An arginine on a short, acid-rich helix marked the middle of the binding site on the target, a DUF952 domain-containing protein from Alphaproteobacteria. The binder was an antibody Fv, and a script chose the mutations, each trial building on the best design so far, called the incumbent. All structures and outcomes were computed, not measured by experiment.

Target sequence: MRTIYKICDAAAWRDAERAAVYRGSADDARDGFIHFSTAPQLAGTLARHYAGKADLKLIAVDAAALGDRLRWEPSRGGELFPHLYGELPISAVTGVHDLATRPDGSHLVPELAP

Starting binder: VH: QVQLVQSGAEVKKPGSSVKVSCKASGGSLSIATFSWVRQAPGQGLEWMGWIGTDRGDPNYAQKFQGRVIITADESSNTAYMELNSLKSEDTAVYYCAKRTLSFVRTGGGSVVYMKNIWGQGTMVTVSS VL: DIVLTQTPLSLPVSLGDQASISCRSSQSVLYSDGYIRLHWYLQKPGQSPKLLIYKASNRASGVPDRFSGSGSGTDFTLKISRVEAEDLGVYFCSQMSPEGTETFGAGTKLELK

Structure prediction before any mutation:
């Protein structure tokens, strides 16, 4: 089983829980798919896109539950990133974590499965 | 089908302000971006800024920084653009545009598209 | 600032012709995040712009397959395999940075001879 991760505003996640589906962020809408990261990719994503941002959730997702709508495509640095061409059903979520912010604006990432 | 309806044409004096509204109707409530783009008479398109409905923090073109305020009201499905300290050079049609993910069902699953729709435009004329 | 140069500025055609429109950027629009956010729009007379092609080669929903986009780096092309009357108007290319800033080309007017 391979776990992939979505960083999400806490308010947007509460809305997704009520709807039983997550339909992406504004940045995802700009790009035409839902962006995910693997555990090793998270630090780069947080530093580049979320530095100093509070009230974030880290959403763990079973990649196998997403089927063929999940594509691994070149992105930052030519590295393959998971992109979801579809909705994220809440049933595919395996964990939800708060991303606490350190005083310098970096994030405390919980211990994650590889 | 989502439609964007903008507020009506306005005639303004130099130094005043204008606030244009853009109401989205129809379709599902989805996270989106609203962009504002203007077109002076006989000219091309000029991007002014955007706002994401999930974050609420706008991003502005450097040319308009300090004069433009872009907001969104999720409860009314309406985006706003306010332009201050108007000059005759600000005479243009002002468009709002929405980008969202569109999830279309097929026989074997769903297909995701970037959906981009534009309002009808709002003519703002700045003259003394 | 990225400048998008469209050629030609005016493209007279007969119905049924193939048409080709060029968009050249002053620097690569392949950003460090690995994406090319190069888009094509059609503005028909008296109407708002409508998205045709996003991310260089993806047709927007409802866009006929006679429209195709291609290119990479600095050079991009929109092709129409058989021009129809509904295709007349001004075509704009645009590019978008990772931060969401956008710039537009000056436009190419597709018009009848």
């Amino acid at each position: 089983m391979r776990t992939i991760y979505k960083i999400c505003d806490a308010a947007a996640w509460r809305d997704a829980e009520r709807a039983a589906v997550y339909r992406g962020s504004a940045d995802d809408a700009r790009d035409g798919f839902i962006h995910f990261s693997t555990a090793p990719q998270l630090a780069g994503t947080l530093a580049r896109h979320y530095a100093g941002k509070a009230d974030l959730k880290l959403i763990a997702v079973d990649a196998a539950a997403l089927g063929d709508r999940l594509r691994w495509e070149p992105s930052r640095g030519g590295e393959l990133f998971p992109h979801l061409y579809g909705e994220l059903p809440i049933s595919a979520v395996t964990g939800v974590h708060d991303l606490a912010t350190r005083p310098d604006g970096s994030h405390l990432v919980p211990e994650l499965a590889p | 089908q989502v439609q964007l309806v903008q507020s009506g044409a306005e005639v303004k004096k130099p130094g005043s302000s204008v606030k244009v509204s853009c109401k989205a109707s129809g379709g599902s409530l989805s996270i989106a971006t609203f962009s504002w783009v203007r077109q002076a008479p006989g000219q091309g398109l000029e991007w002014m800024g955007w706002i994401g409905t999930d974050r609420g923090d706008p991003n502005y073109a450097q040319k308009f920084q300090g004069r433009v305020i872009i907001t969104a009201d999720e409860s009314s499905n309406t985006a706003y653009m306010e332009l201050n300290s108007l000059k005759s050079e600000d005479t243009a049609v002002y468009y709002c545009a929405k980008r969202t993910l569109s999830f279309v069902r097929t026989g074997g699953g769903s297909v995701v598209y970037m959906k981009n729709i534009w309002g009808q435009g709002t003519m703002v004329t700045v003259s003394s | 600032d990225i400048v998008l140069t469209q050629t030609p500025l005016s493209l007279p055609v007969s119905l049924g012709d193939q048409a080709s429109i060029s968009c050249r950027s002053s620097q690569s629009v392949l950003y460090s995040d690995g994406y090319i956010r190069l888009h094509w729009y059609l503005q028909k007379p008296g109407q708002s712009p409508k998205l045709l092609i996003y991310k260089a080669s993806n047709r927007a929903s409802g866009v006929p397959d006679r429209f195709s986009g291609s290119g990479s780096g600095t050079d991009f092309t929109l092709k129409i395999s058989r021009v129809e009357a509904e295709d007349l108007g001004v075509y704009f290319c645009s590019q978008m940075s990772p931060e969401g800033t956008e710039t537009f080309g000056a436009g190419t007017k597709l018009e009848l001879k």

Binder residues carry H: or L: for the heavy or light chain, and target residues have no prefix. Numbering is sequential along each chain and follows no antibody scheme.

The arginine was Arg30, in the helix running from Ala26 to Asp31. In the starting model, the heavy chain's first two binding loops, CDR-H1 and CDR-H2, met this helix at Ala26, while CDR-L3 lay against Arg30. CDR-H3 stretched from the helix to the loop holding Tyr85, Gly86 and Glu87, and CDR-L1 reached the strand around Ser75.

Trial 1 changed H:Phe103 to Asn in CDR-H3, and the predicted effect on binding was detrimental. The phenyl ring had rested against Arg23, Gly86 and Glu87, whereas the variant could not be placed reliably on the target. A flat ring can cover exposed backbone and the nonpolar stems of charged side chains, which a small amide probably could not do.

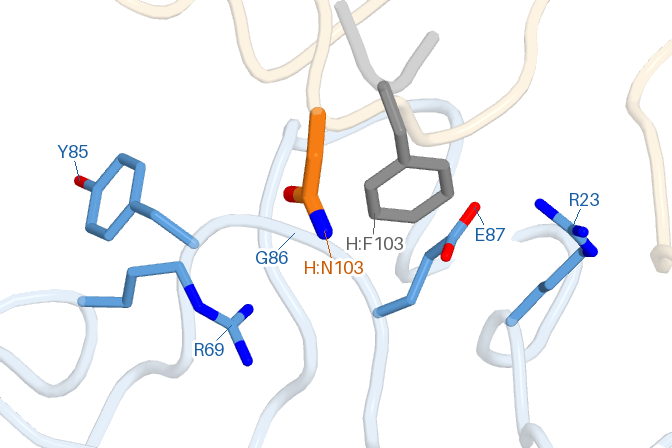
H:Phe103 to Asn near Arg23, Gly86 and Glu87, with the old side chain gray, the new one orange and the target's residues blue. Each close-up shows one of several predicted models, with close polar atoms joined by dashes; the text follows the consensus of the predictions, so the two can differ.

Trial 2 changed H:Leu101 to Ile, also in CDR-H3, and the model suggested lower affinity than before. Leucine had nestled against Asp28, Ala29, Gly32 and Phe33, where the helix ran into a loop, but isoleucine gave no dependable binding arrangement. The two are equally large and similarly hydrophobic, so the likely difficulty was shape: isoleucine branches closer to the backbone.

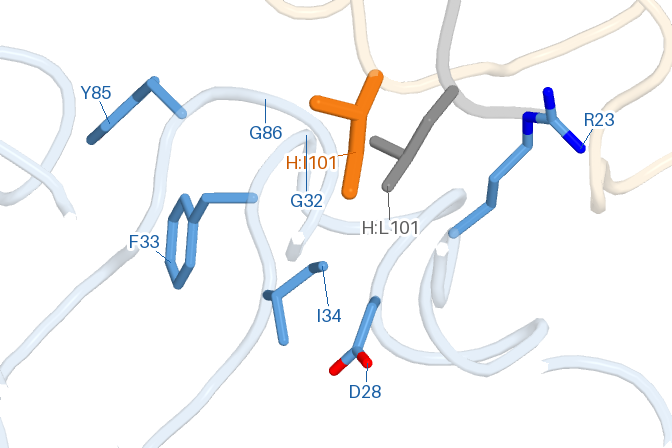
H:Leu101 to Ile, with Asp28, Gly32 and Phe33 among the target residues drawn.

In trial 3, H:Asp54 to Ser in CDR-H2 loosened the predicted grip on the target. The aspartate had sat near the like charge of Asp9, but it had also touched Ala26 and hydrogen-bonded to its backbone. The serine variant's position was uncertain. Carboxylates suit the free amide groups at the start of a helix, and losing such a bond may have cost more than relieving the repulsion gained.

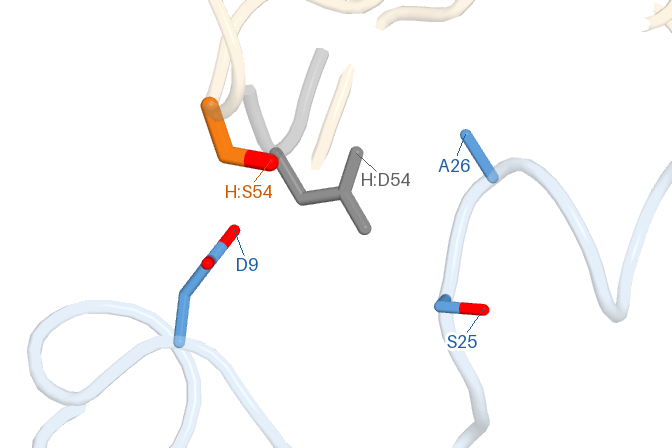
H:Asp54 to Ser near Asp9, Ser25 and Ala26, with the variant laid onto the earlier design's pose.

With H:Phe103 to Glu, in trial 4, the binder was expected to bind worse. The ring's contacts with Arg23, Gly86 and Glu87 again gave way to an unreliable model. Glutamate might have paired with Arg23, but it would also have faced the negative Glu87. Both polar replacements pointed to a need for broad nonpolar surface here.

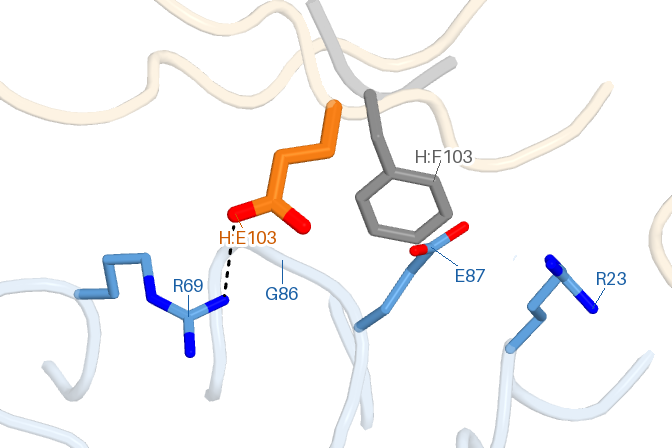
H:Phe103 to Glu near Arg23, Arg69, Gly86 and Glu87.

Trial 5 combined H:Ala32 to Tyr with L:Lys55 to Leu, and the incumbent remained by far the better predicted binder. The alanine, in CDR-H1, had only grazed Ala26. The lysine, in CDR-L2, had lain against Asp31 and hydrogen-bonded to its backbone. No trustworthy complex emerged for the variant. Tyrosine may have crowded the helix, and leucine could not donate that side-chain hydrogen bond, but neither mutation was tested alone.

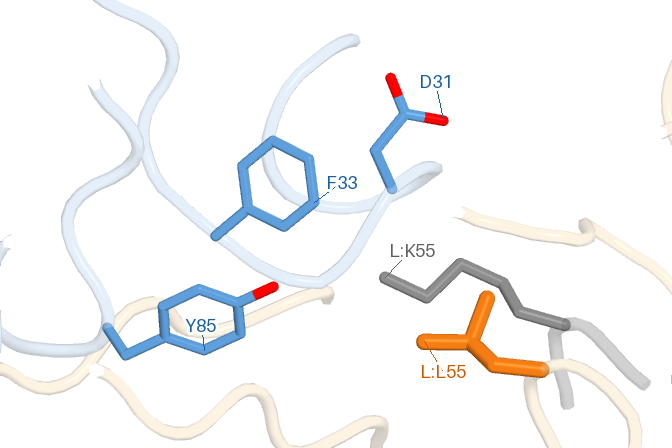
L:Lys55 to Leu near Asp31, Phe33 and Tyr85, with the variant laid onto the earlier design's pose.

Trial 6 paired L:Asp33 to Ser with L:Gly100 to Tyr, and the computed effect on binding was favorable. In CDR-L1, the aspartate had made hydrogen bonds through the backbone with Ser75 and Arg76, whereas serine just brushed Pro74. In CDR-L3, glycine had scarcely reached Arg30, and tyrosine now pressed against it.

Elsewhere, H:Trp50 also met Arg30, L:Ser32 settled on Pro74, and H:Thr33 traded packing on Ala26 for a hydrogen bond to its backbone. L:Tyr35 left His35, and H:Glu74 was no longer near the like-charged Asp15. Aromatic rings are good partners for arginine's flat, positive end, which offered a plausible explanation, although the credit could not be divided between the mutations. Both were carried into the new incumbent.

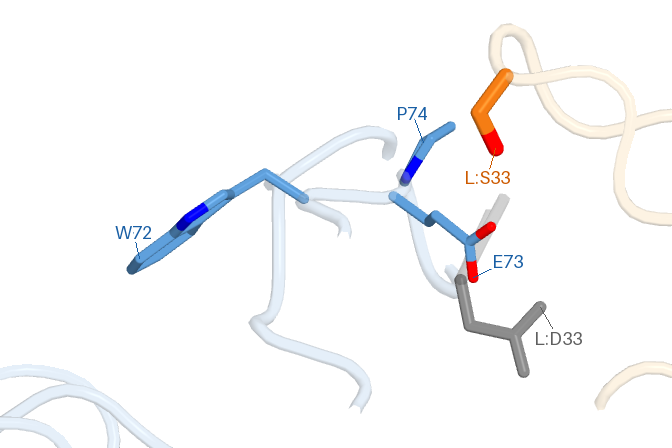
L:Asp33 to Ser near Trp72, Glu73 and Pro74, with the old binder laid onto the new pose.

Trial 7 made H:Leu101 to Asn together with L:Tyr100 to Ser, and the model suggested much lower affinity. Leucine had been covering Asp28, Ala29 and Gly32, and tyrosine had been covering Arg30. With polar side chains at both positions, the binder found no convincing placement. Stripping nonpolar surface from around the helix probably explained this, though each mutation's share was unknown.

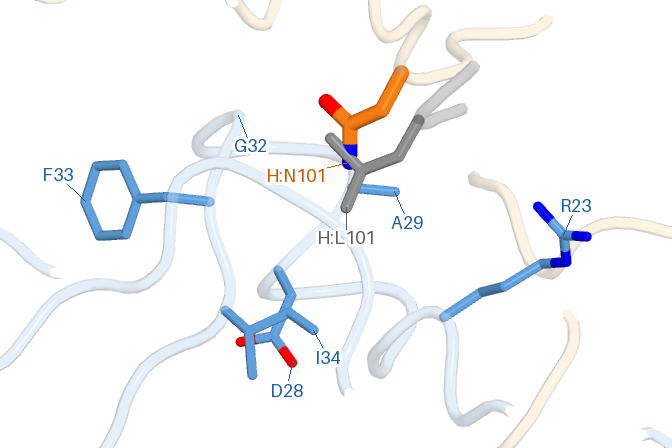
H:Leu101 to Asn, with Asp28, Ala29, Gly32 and Phe33 among the target residues drawn.

In trial 8, L:Ser32 to Asn left the predicted grip about as tight as before. Serine had rested on Pro74, which asparagine only skimmed, and nearby L:Tyr35 shifted its packing from Glu73 to Ser75. This edge of the interface seemed to tolerate either small polar residue, and the incumbent kept its serine.

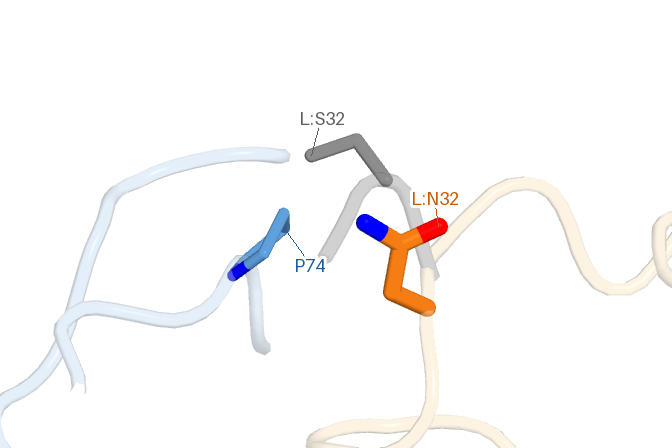
L:Ser32 to Asn beside Pro74.

With L:Tyr31 to Lys, in trial 9, the binder was expected to bind better. This CDR-L1 tyrosine had made only glancing contact with Pro74. Lysine had no persistent partner on the target, and L:Ser32 lost its packing on Pro74, so the contacts did not explain the gain. A longer-range attraction to the acidic surface was one possibility. The lysine joined the incumbent.

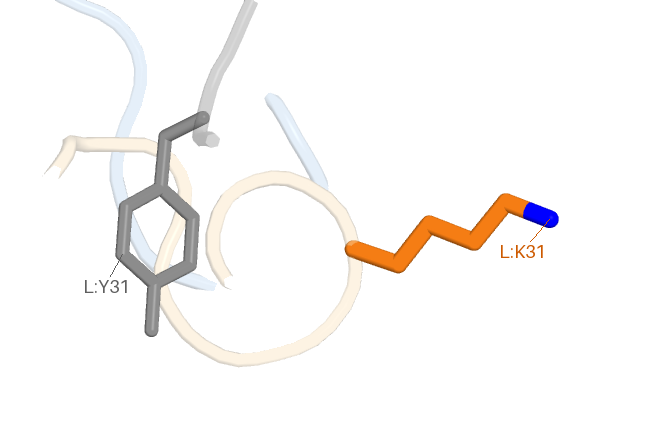
L:Tyr31 to Lys, with the old binder laid onto the new pose and no target residue close enough to be drawn.

Trial 10 changed H:Ile31 to Val in CDR-H1, and the variant roughly matched the incumbent as a predicted binder. Both side chains lay against Ser25 and Ala26, while elsewhere L:Tyr35 picked up contact with His83. Valine keeps isoleucine's branching and lacks only one carbon, which this patch apparently did not need. Isoleucine stayed.

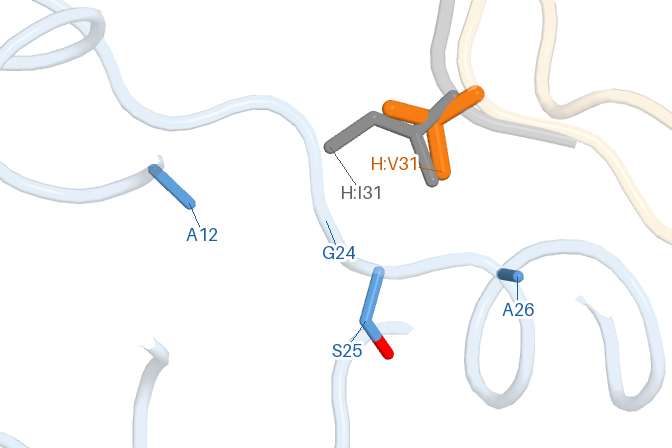
H:Ile31 to Val near Ala12, Gly24, Ser25 and Ala26.

Trial 11 changed H:Leu101 to Ser, and the predicted effect on binding was strongly detrimental. Leucine's packing on Asp28, Ala29 and Gly32 gave way to a complex too uncertain to interpret. A small polar residue here was thus enough to cause a large loss even with L:Tyr100 intact, presumably because it left the space beside the helix unfilled.

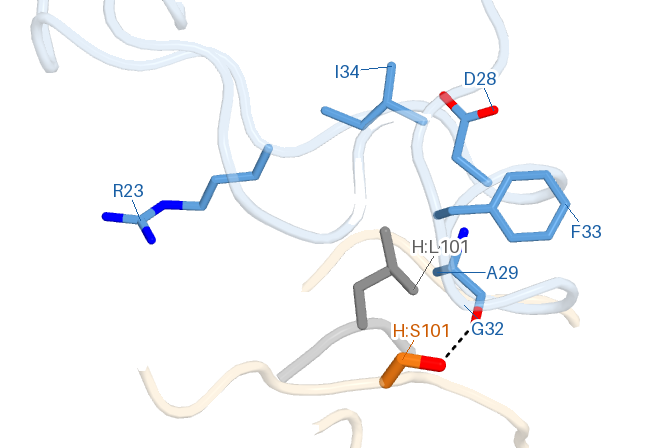
H:Leu101 to Ser, with Asp28, Ala29, Gly32 and Phe33 among the target residues drawn.

For trial 12, H:Arg55 to Asp in CDR-H2, the model suggested reduced affinity. Arginine had been only marginally in touch with Asp9 and Lys53, while aspartate formed a salt bridge with Lys53. That new contact did not account for the result. Perhaps another negative charge beside H:Asp54, and near Asp9, outweighed the ion pair.

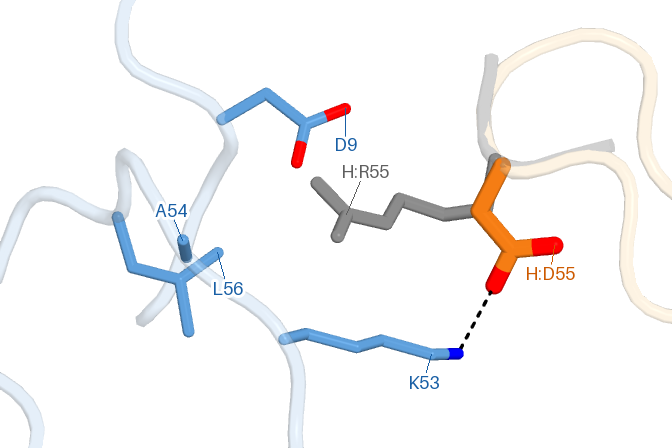
H:Arg55 to Asp near Asp9, Lys53, Ala54 and Leu56.

In trial 13, H:Val112 to Ala in CDR-H3 tightened the predicted grip. Valine had been leaning on Tyr85. Alanine touched both Tyr85 and Gly86 and formed a backbone-to-backbone hydrogen bond with Tyr85. In addition, H:Ser110 hydrogen-bonded to Glu87 and H:Leu101 regained contact with Phe33. The smaller side chain probably let the two loops draw closer, and it was carried forward.

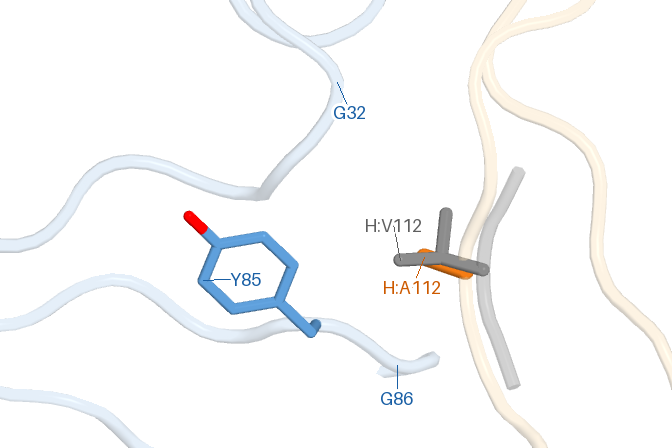
H:Val112 to Ala near Gly32, Tyr85 and Gly86.

With H:Leu101 to Phe, in trial 14, the binder was expected to bind far worse. Leucine had fitted against Asp28, Ala29, Gly32 and Phe33. The ring lay instead on Arg30, Asp31 and Gly32, with a backbone hydrogen bond from this position to Ala29. H:Phe103 gained Tyr85 but lost Arg23, L:Tyr100 hydrogen-bonded to Asp31, and H:Arg99 lost both its packing and its hydrogen bond with Arg30. The ring seemed too bulky for leucine's place, displacing CDR-H3 at a cost the new contacts did not repay.

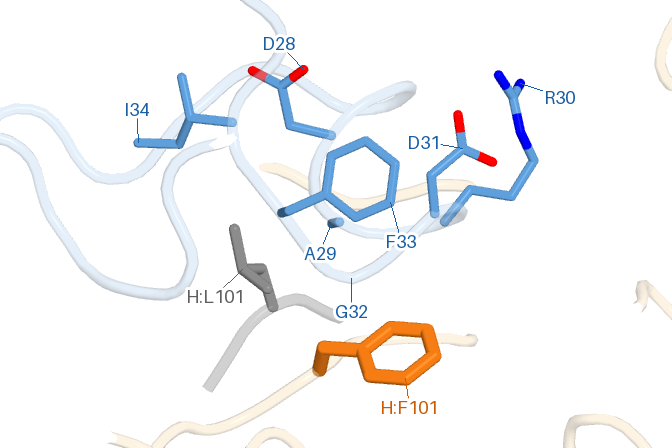
H:Leu101 to Phe near the target stretch from Asp28 to Ile34.

The best design overall came from trial 13 and carried L:Tyr31 to Lys, L:Asp33 to Ser, L:Gly100 to Tyr and H:Val112 to Ala. It was predicted to bind far better than the starting antibody, although confidence in its modelled interface was only moderate.

Final binder: VH: QVQLVQSGAEVKKPGSSVKVSCKASGGSLSIATFSWVRQAPGQGLEWMGWIGTDRGDPNYAQKFQGRVIITADESSNTAYMELNSLKSEDTAVYYCAKRTLSFVRTGGGSVAYMKNIWGQGTMVTVSS VL: DIVLTQTPLSLPVSLGDQASISCRSSQSVLKSSGYIRLHWYLQKPGQSPKLLIYKASNRASGVPDRFSGSGSGTDFTLKISRVEAEDLGVYFCSQMSPEYTETFGAGTKLELK

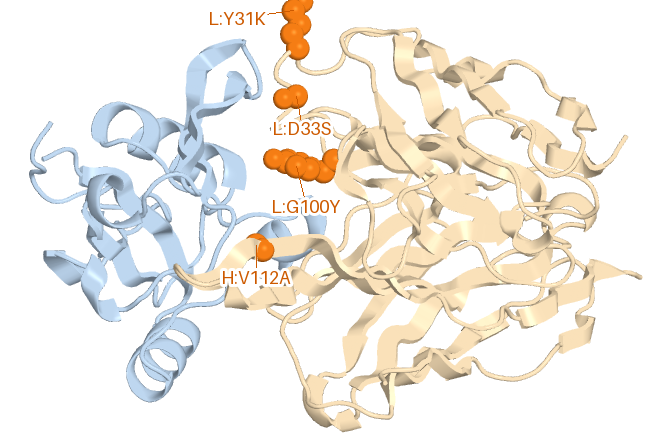
The whole final complex, with the target pale blue, the binder pale orange and the side chains that differ from the start as orange spheres.

The predictions favored a binder that surrounded Arg30, as H:Thr33, H:Trp50, H:Arg99, L:Met96 and L:Tyr100 did in the final model, although the tyrosine's contribution was never isolated. In CDR-H3 they favored leucine at H:101 against Asp28, Ala29, Gly32 and Phe33, an aromatic ring at H:103 over Arg23, Gly86 and Glu87, and a small side chain at H:112 beside the Tyr85 backbone. Near Ala26, they preferred the hydrogen-bonding aspartate at H:54 and accepted isoleucine or valine at H:31. At the rim they favored arginine at H:55, which finally paired with Asp27, and lysine at L:31 for reasons that remained unclear. The changes to avoid, by these predictions, were a smaller, bulkier or differently branched residue at H:101, polar replacements at H:103, an acid at H:55, and the combination of tyrosine at H:32 with leucine at L:55.